# Side-chain swaps in a nanobody against an Oceanithermus Xre-like antitoxin

The nanobody covered a surface near the C-terminus of its target, an antitoxin Xre-like helix-turn-helix domain-containing protein from Oceanithermus. There, a helix carrying an exposed tryptophan, a leucine and a lysine lay beside loops bearing several glutamates. All structures and outcomes described here came from computation, and none was measured in an experiment.

Target sequence: MPLAHTGVFGPAPILPLRNRKKDYDARAIAEVLGIPLSTLAPILGVDSSTLSRNSATPKIRKRAAELERILRMLEELYGDLDYAVAWLKTPSTRWSEEGSLSAIELMAKEPWGMKLVYQTVANLYRGEPET

Starting nanobody: EVQLVESGGGLVQAGGSLRLSCAASGFTSSKDVRTWYRQAPGKEREWVAAILGSGTKVYADSVKGRFTISRDNSKNTVYLQMNSLKPEDTAVYYCNVFLPGPGGEWVKYWGQGTQVTVSS

Modelled complex:
């Protein structure tokens, strides 16, 4: 049984999403998620060439912080960062009748995708039934 | 064929309320994401609200607290309750649904829109 749920051991470990200067690092985020930068770029609200050149803009920082909060909630809920990532990448009927979309894909395709994924994870994290 | 028909728009004074409806046909899905967008003259179409099949709802910051999205799957209809309306809410409002297309790609289907005009 993972102990990460209890809160007895203090705050969750820092997710490896940042560089040595504590700025969000797009390559680190992509590595954690196991996705290419071309998939991460629309999730962070920019195109691939922009993300390759400069990953420290306020827009990117805001979106990366939201993604970090999603990962942290999932990790705390299930006790394992790898499980949190798998949850985001696994296609599910949660998002469509056919079950062919994952949370990652929804976040990449639609401007409302990250908010919807965030709210879904937040509901699960609080133990609230989905409405 | 997929069809979406918006209704309920009109002219209303600032501070007033309107309820938009979007009746859908040509598909049977209770888990699709339904959304409202709006487009003011000379502006890009912008996202307003989305509702997941589970009932989870999200809103653009500009409308949060004033607008409420809901759905009635038995009528295949989605609603947008708009309260405390402001002149900047003046726009054509569109609903859409996000479904898999023939080639497996995800496609947005749009209605024709309904005009909302908020006078000061």
């Amino acid at each position: 049984m993972p102990l990460a749920h209890t809160g007895v051991f203090g705050p969750a470990p820092i997710l490896p999403l940042r560089n040595r200067k504590k700025d969000y690092d797009a390559r680190a985020i992509a590595e954690v998620l196991g996705i290419p930068l071309s998939t991460l770029a629309p999730i962070l609200g920019v195109d691939s060439s922009t993300l390759s050149r400069n990953s420290a803009t306020p827009k990117i920082r805001k979106r990366a912080a939201e993604l970090e909060r999603i990962l942290r909630m999932l990790e705390e809920l299930y006790g394992d960062l790898d499980y949190a990532v798998a949850w985001l990448k696994t296609p599910s009927t949660r998002w469509s009748e056919e079950g062919s979309l994952s949370a990652i894909e929804l976040m990449a395709k639609e401007p409302w995708g990250m908010k919807l994924v965030y709210q879904t994870v937040a509901n699960l994290y609080r133990g609230e039934p989905e409405t | 064929e997929v069809q979406l028909v918006e209704s309920g728009g009109g002219l209303v004074q600032a501070g007033g309320s309107l309820r938009l409806s979007c009746a859908a046909s040509g598909f049977t899905s209770s888990k699709d994401v339904r959304t409202w967008y709006r487009q003011a003259p000379g502006k890009e179409r912008e996202w307003v609200a989305a509702i997941l099949g589970s009932g989870t709802k999200v809103y653009a910051d500009s409308v949060k607290g004033r607008f409420t999205i809901s759905r009635d799957n038995s009528k295949n209809t989605v609603y947008l309750q708009m309260n405390s309306l402001k002149p900047e809410d003046t726009a054509v409002y569109y609903c859409n649904v996000f479904l898999p297309g023939p080639g497996g790609e995800w496609v947005k289907y749009w209605g024709q829109g309904t005009q909302v005009t908020v006078s000061s």

Residues are numbered sequentially along each chain, not by an antibody scheme. At the start, binder Val33, Thr35, Trp47 and Ala50 surrounded target Trp112, and binder Tyr37 hydrogen-bonded to it. Binder CDR2 lay along the helix around target Leu116, while CDR1 and CDR3 reached the loops. Each mutant was made from the best design so far, the incumbent, and compared with it.

## Val33→Ile and Ser54→Asp

With Val33→Ile in CDR1 and Ser54→Asp in CDR2, the nanobody was more likely to bind, by the model. Val33 had rested against target Trp112 and Leu116, and isoleucine, one carbon larger, kept both and also reached Leu106. Ser54 had only grazed target Thr131, and Asp54 found no lasting partner. Elsewhere, binder Phe98 lost contact with target Lys109.

Fuller hydrophobic packing at position 33 was a plausible cause, though the swaps were not tested separately. Both were carried forward.

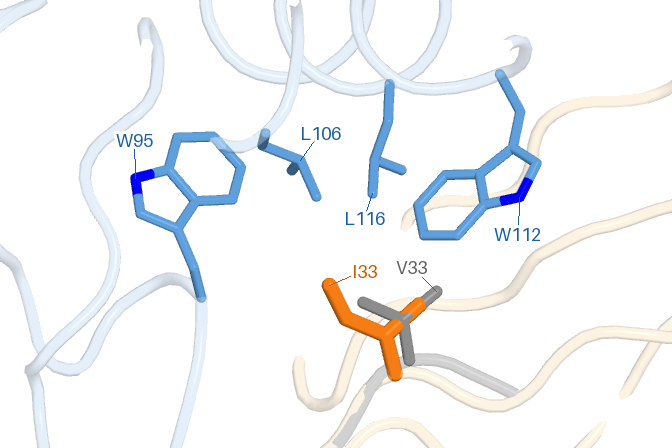
Val33→Ile, with the old side chain in gray, the new one in orange, and target Trp95, Leu106, Trp112 and Leu116 in blue. These views use one predicted model apiece and draw its polar contacts as dashes; a bond that most other predictions lack is treated as absent in the text.

## Thr35→Val

The model judged the CDR1 mutant Thr35→Val more likely to bind, and it became the incumbent. Both side chains sat against target Trp112. Valine has nearly the shape of threonine, with a methyl in place of the hydroxyl, so it probably preserved the fit while avoiding the cost of burying a polar group against the ring.

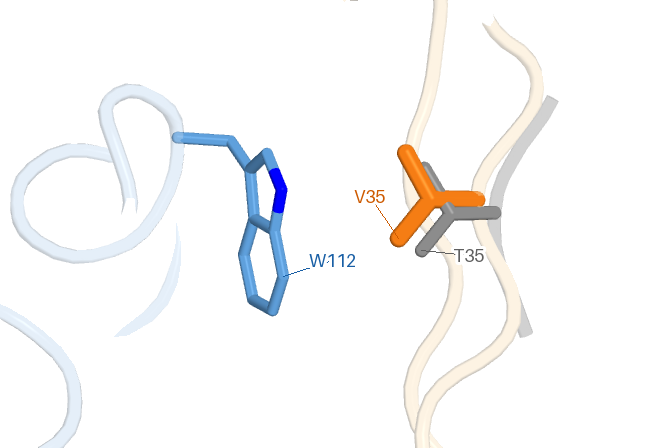
Thr35→Val beside target Trp112.

## Asp32→Ile and Leu52→Arg

Pairing Asp32→Ile in CDR1 with Leu52→Arg in CDR2 made binding far less likely in the model. Asp32 had brushed target Trp95, whereas Ile32 made no consistent contact. Leu52 had lain against target Trp95 and Leu116. Arginine kept these, leaned on Arg94, hydrogen-bonded to its backbone and to Thr120, and formed a salt bridge with Glu130.

However, the nanobody shifted, and binder Lys31 lost its packing and backbone hydrogen bond with target Ser96. The new polar contacts may have come at the expense of the overall fit. Neither swap was kept.

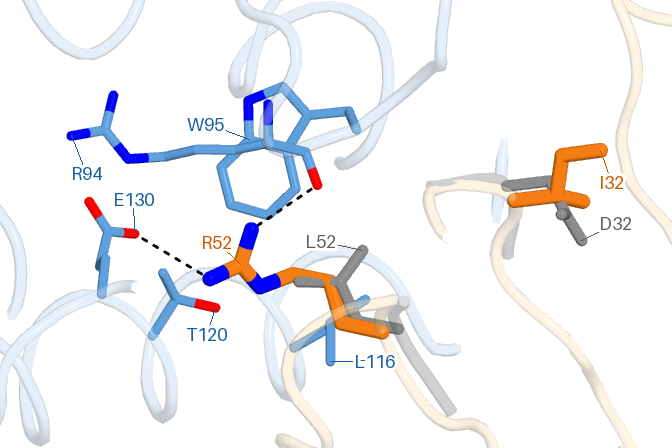
Leu52→Arg and Asp32→Ile with target Arg94, Trp95, Leu116, Thr120 and Glu130.

## Phe98→Met and Trp106→Ile

The CDR3 swaps Phe98→Met and Trp106→Ile gave a mutant predicted to be more likely to bind. Phe98 had touched target Leu101, Leu106, Lys109, Glu110 and Trp112, of which methionine retained Glu110 and Trp112. Binder Trp106 had covered target Ser96, Leu101 and Lys109, while isoleucine met only Leu101. The backbone hydrogen bond between binder Lys31 and target Ser96 also disappeared.

These losses did not explain the gain, and neither swap could be credited alone. Both passed into the incumbent.

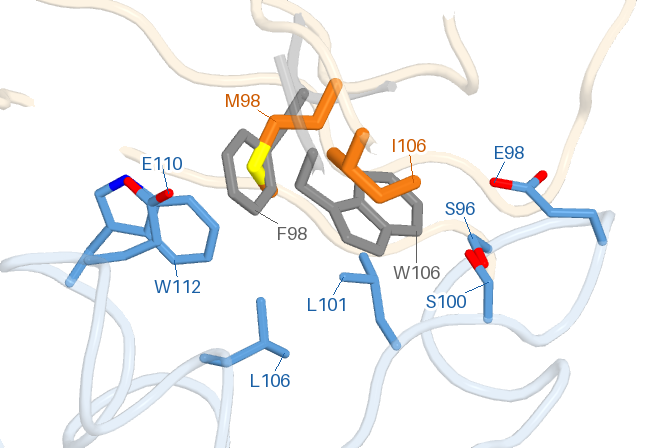
Phe98→Met and Trp106→Ile among target Ser96, Leu101, Leu106, Glu110 and Trp112.

## Gly55→Asn

Gly55→Asn in CDR2 left the modelled likelihood of binding about the same. Glycine had made glancing contact with target Glu130, and asparagine did no more with Thr131. This position faced the very end of the target chain, where a side chain seemed to have little to hold. The incumbent kept Gly55.

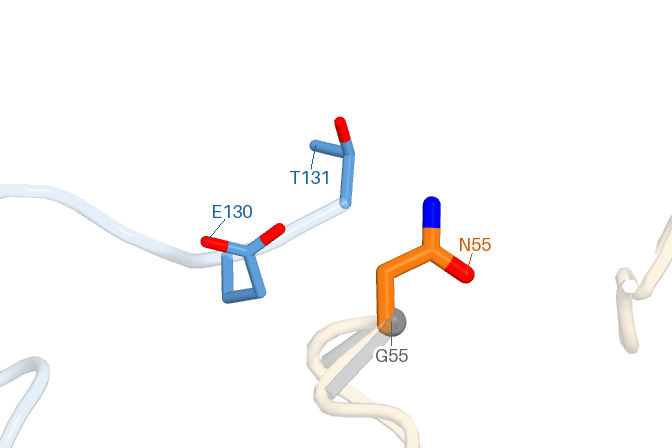
Gly55→Asn near target Glu130 and Thr131.

## Ala50→Ile and Asp54→Glu

A mutant carrying Ala50→Ile and Asp54→Glu, both in CDR2, was far less likely to bind, by the model. Ala50 had sat against target Trp112, and isoleucine extended to Leu116 as well. Glu54 formed a salt bridge with target Arg94, where aspartate had lacked a steady partner. Meanwhile, binder framework residue Trp47 came away from target Pro111.

The branched isoleucine may have crowded the packing around Trp112, although its effect was not isolated. Both swaps were dropped.

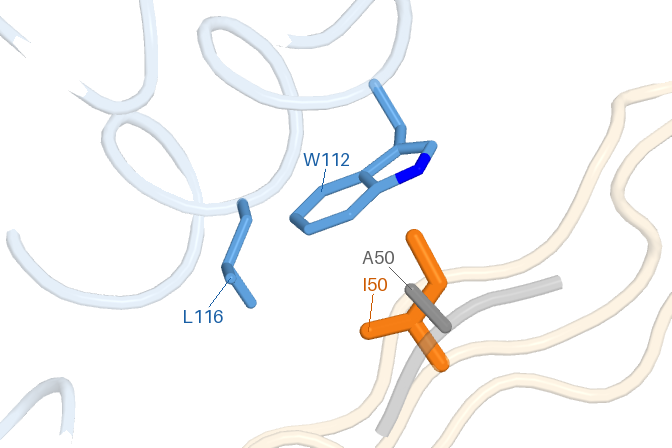
Ala50→Ile against target Trp112 and Leu116.

## Ser30→Arg and Val58→Thr

Binding was predicted to be less likely after Ser30→Arg in CDR1 and Val58→Thr in CDR2. Arginine, like serine, merely skimmed target Glu97. Val58 had packed against target Lys115, Leu116 and Gln119, and threonine lost the glutamine. A salt bridge appeared between binder Asp61 and target Lys62.

A hydroxyl next to the nonpolar Leu116 could account for the decline, but Arg30 might have contributed too. The incumbent stood.

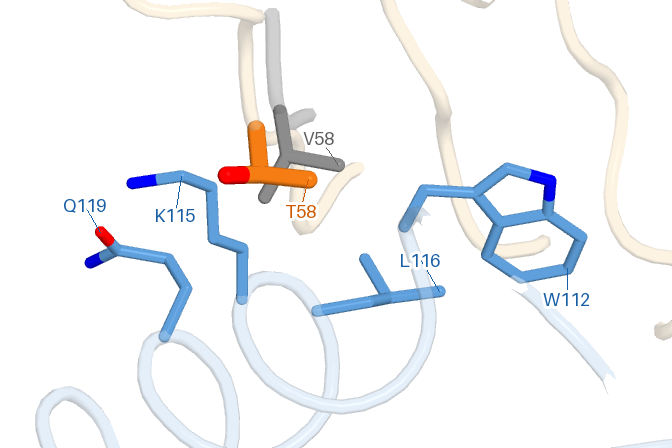
Val58→Thr with target Trp112, Lys115, Leu116 and Gln119.

## Pro100→Lys

By the model, the CDR3 mutant Pro100→Lys was about as likely to bind as the incumbent. Proline and lysine each rested on target Glu98, and the added positive charge produced no salt bridge. The position appeared to accept either a rigid ring or a flexible chain, and Pro100 stayed.

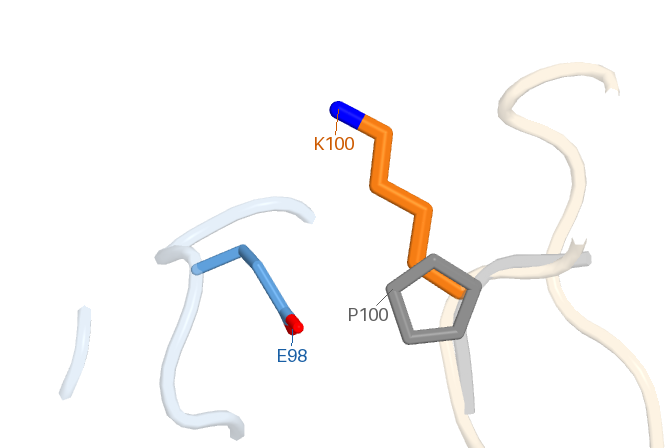
Pro100→Lys next to target Glu98.

## Val35→Asn

Val35→Asn in CDR1 made the nanobody far less likely to bind, according to the model. Valine had fitted against target Trp112, but the mutant could not be placed reliably on the target, so its contacts were unknown. Asparagine's amide needs hydrogen-bond partners, which this largely nonpolar spot probably did not supply. Val35 was retained.

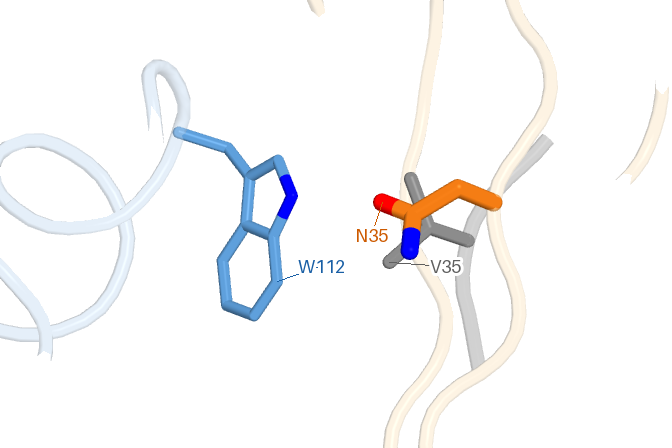
Val35→Asn beside target Trp112.

## Lys108→His

The predicted chance of binding hardly moved with Lys108→His in CDR3. Lysine's salt bridge with target Glu110 gave way to a hydrogen bond from histidine to the same residue. Either kind of polar partner seemed to suit that glutamate, and the incumbent kept its lysine.

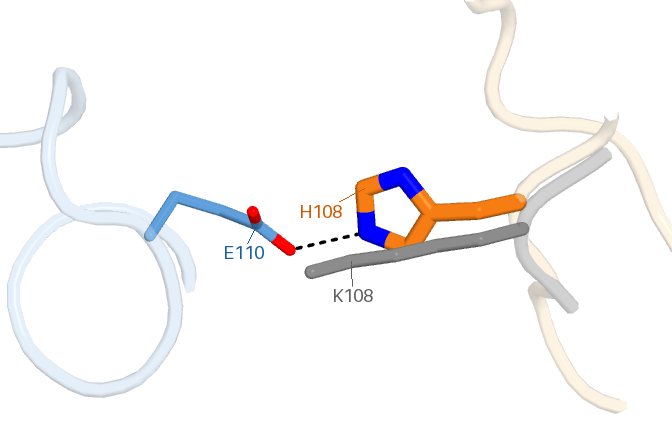
Lys108→His facing target Glu110.

## Met98→Leu and Leu99→Lys

Together, Met98→Leu and Leu99→Lys in CDR3 left the nanobody roughly as likely to bind in the model. Leucine at 98 touched target Glu110 and Trp112, as the similarly sized methionine had. Leu99 had made no stable contact, whereas Lys99 lay against target Glu98 and formed a salt bridge with it.

Binder Ser29 also met target Glu97, and binder Asp32 hydrogen-bonded to that residue's backbone. However, Asp32 came close to target Glu98, and repulsion between these acids may have offset the gains. Neither swap was adopted.

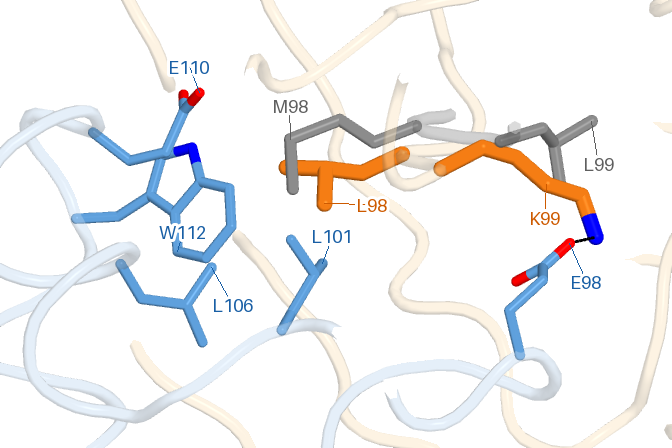
Met98→Leu and Leu99→Lys with target Glu98, Leu101, Leu106, Glu110 and Trp112.

## Lys31→Trp and Ile33→Tyr

The model rated a CDR1 mutant with Lys31→Trp and Ile33→Tyr far less likely to bind. Lys31 had lain against target Thr93 and Glu97, and tryptophan kept only Glu97. Tyr33 still met target Trp112 and Leu116, but traded Leu106 for packing and a backbone hydrogen bond at Trp95.

The nanobody moved, separating binder Leu52 from target Trp95 and binder Pro100 from target Glu98, and breaking the hydrogen bond from binder Thr56 to target Asn123. This suggested too much bulk at one or both positions, and the mutant was set aside.

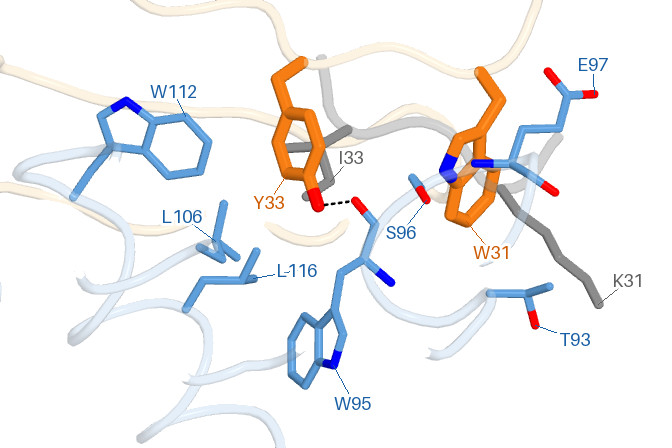
Ile33→Tyr and Lys31→Trp among target Thr93, Trp95, Glu97, Leu106, Trp112 and Leu116.

## Leu99→Lys

On its own, Leu99→Lys in CDR3 made binding neither more nor less likely, by the model. Where leucine had lacked a regular partner, lysine again formed a salt bridge with target Glu98. Binder Ser29 again reached target Glu97, but binder Asp32 approached the like-charged Glu98, and binder Lys31 lost target Thr93. Gains and costs apparently balanced, and Leu99 remained.

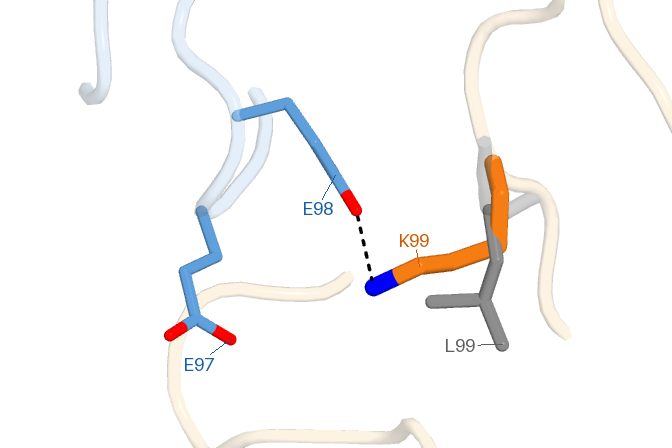
Leu99→Lys near target Glu97 and Glu98.

## Val35→Thr

Val35→Thr, which restored the starting CDR1 residue, was computed to be less likely to bind. Threonine touched target Trp112 just as valine did, so the difference again pointed to an unfavorably buried hydroxyl. The preference for valine had survived the changes in CDR3, and the incumbent kept it.

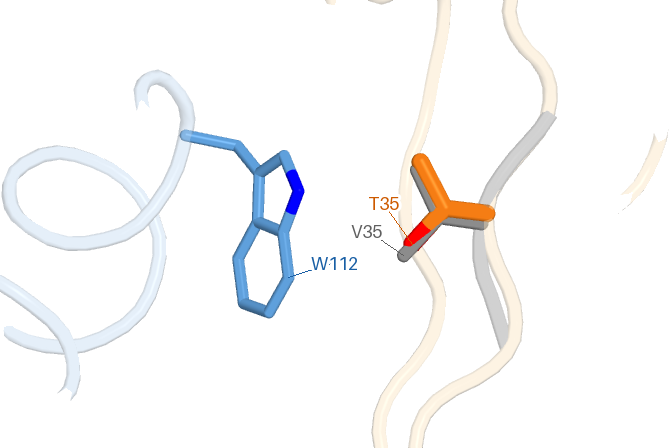
Val35→Thr beside target Trp112.

## Ile33→Phe

With Ile33→Phe in CDR1, binding became far less likely in the model. The ring kept isoleucine's contacts with target Leu106, Trp112 and Leu116 and added Trp95. Binder Thr56 gained contact with Leu116 but lost its hydrogen bond to target Asn123, and binder Lys31 left target Thr93.

This single swap suggested that an aromatic ring was too large for the hollow, in line with the tyrosine mutant. Ile33 stayed.

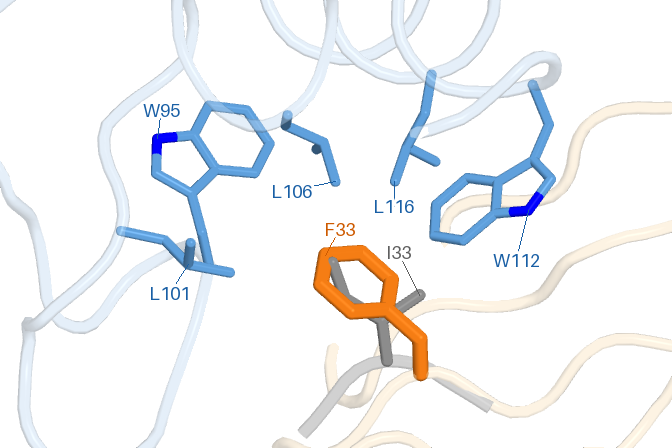
Ile33→Phe with target Trp95, Leu101, Leu106, Trp112 and Leu116.

## Ala50→Tyr

The CDR2 mutant Ala50→Tyr was predicted to be far less likely to bind and was not kept. Alanine's methyl had touched target Trp112, and with tyrosine no dependable arrangement of the complex emerged. Together with the Ile50 mutant, this implied little spare room between the binder's backbone and the tryptophan.

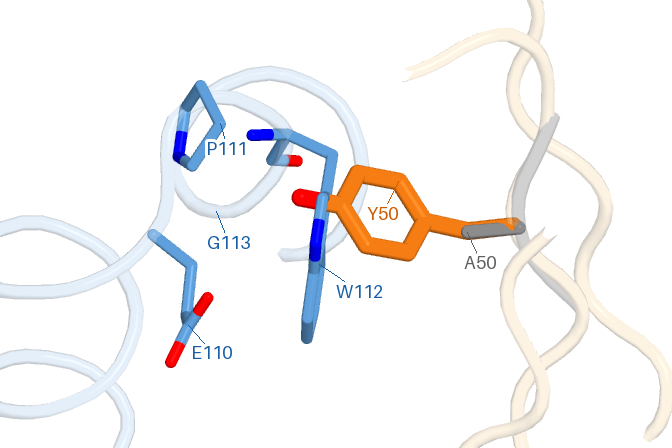
Ala50→Tyr, laid onto the earlier design's pose, with target Glu110, Pro111, Trp112 and Gly113.

## Val35→Met

Val35→Met in CDR1 left the nanobody far less likely to bind, by the model. Valine had rested on target Trp112, whereas the mutant's placement was too uncertain to assign contacts. Methionine is nonpolar but longer and unbranched, so the position probably demanded a compact shape as well as hydrophobicity. The swap was discarded.

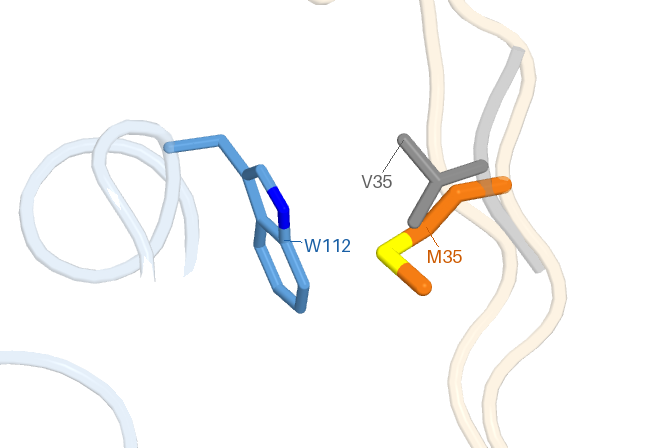
Val35→Met beside target Trp112.

## The resulting design

The best design carried Val33→Ile, Thr35→Val, Ser54→Asp, Phe98→Met and Trp106→Ile. By the model, it was far more likely to bind than the starting nanobody, and its interface was predicted with confidence.

Final nanobody: EVQLVESGGGLVQAGGSLRLSCAASGFTSSKDIRVWYRQAPGKEREWVAAILGDGTKVYADSVKGRFTISRDNSKNTVYLQMNSLKPEDTAVYYCNVMLPGPGGEIVKYWGQGTQVTVSS

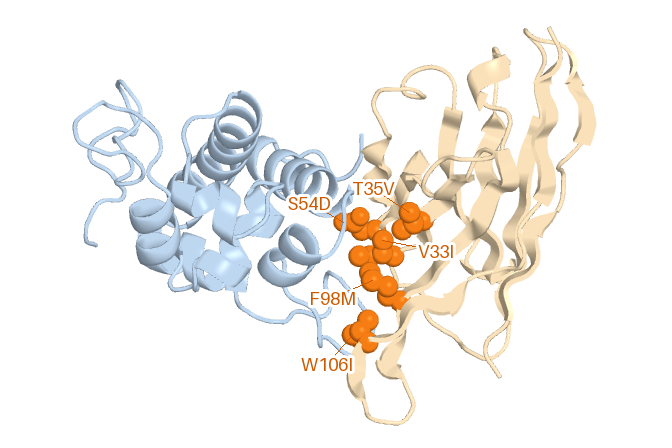
The whole final complex, with the target in pale blue, the binder in pale orange and the side chains that differ from the start as orange spheres.

## What the target wanted from a binder

The predictions favored closely fitted nonpolar side chains around target Trp112 and Leu116: isoleucine at binder position 33, valine at 35 and alanine at 50. Binder Leu52 and Val58 extended this patch, though their polar replacements were tried only in double mutants. Binder Trp47 added packing, and Tyr37, Thr56 and Asp61 made polar links to target Trp112, Asn123 and Lys115, respectively. None of those four binder residues was varied.

In CDR3, Met98 and Ile106 were jointly preferred to the original aromatics. The loop also tolerated Lys99, alone or with Leu98, as well as Lys100 and His108.

The predictions argued against aromatic rings at 33, polar or long side chains at 35, and bulk at 50. No mutant that added a salt bridge improved on the incumbent, so the models favored preserving the snug fit around Trp112 over collecting extra contacts at the rim.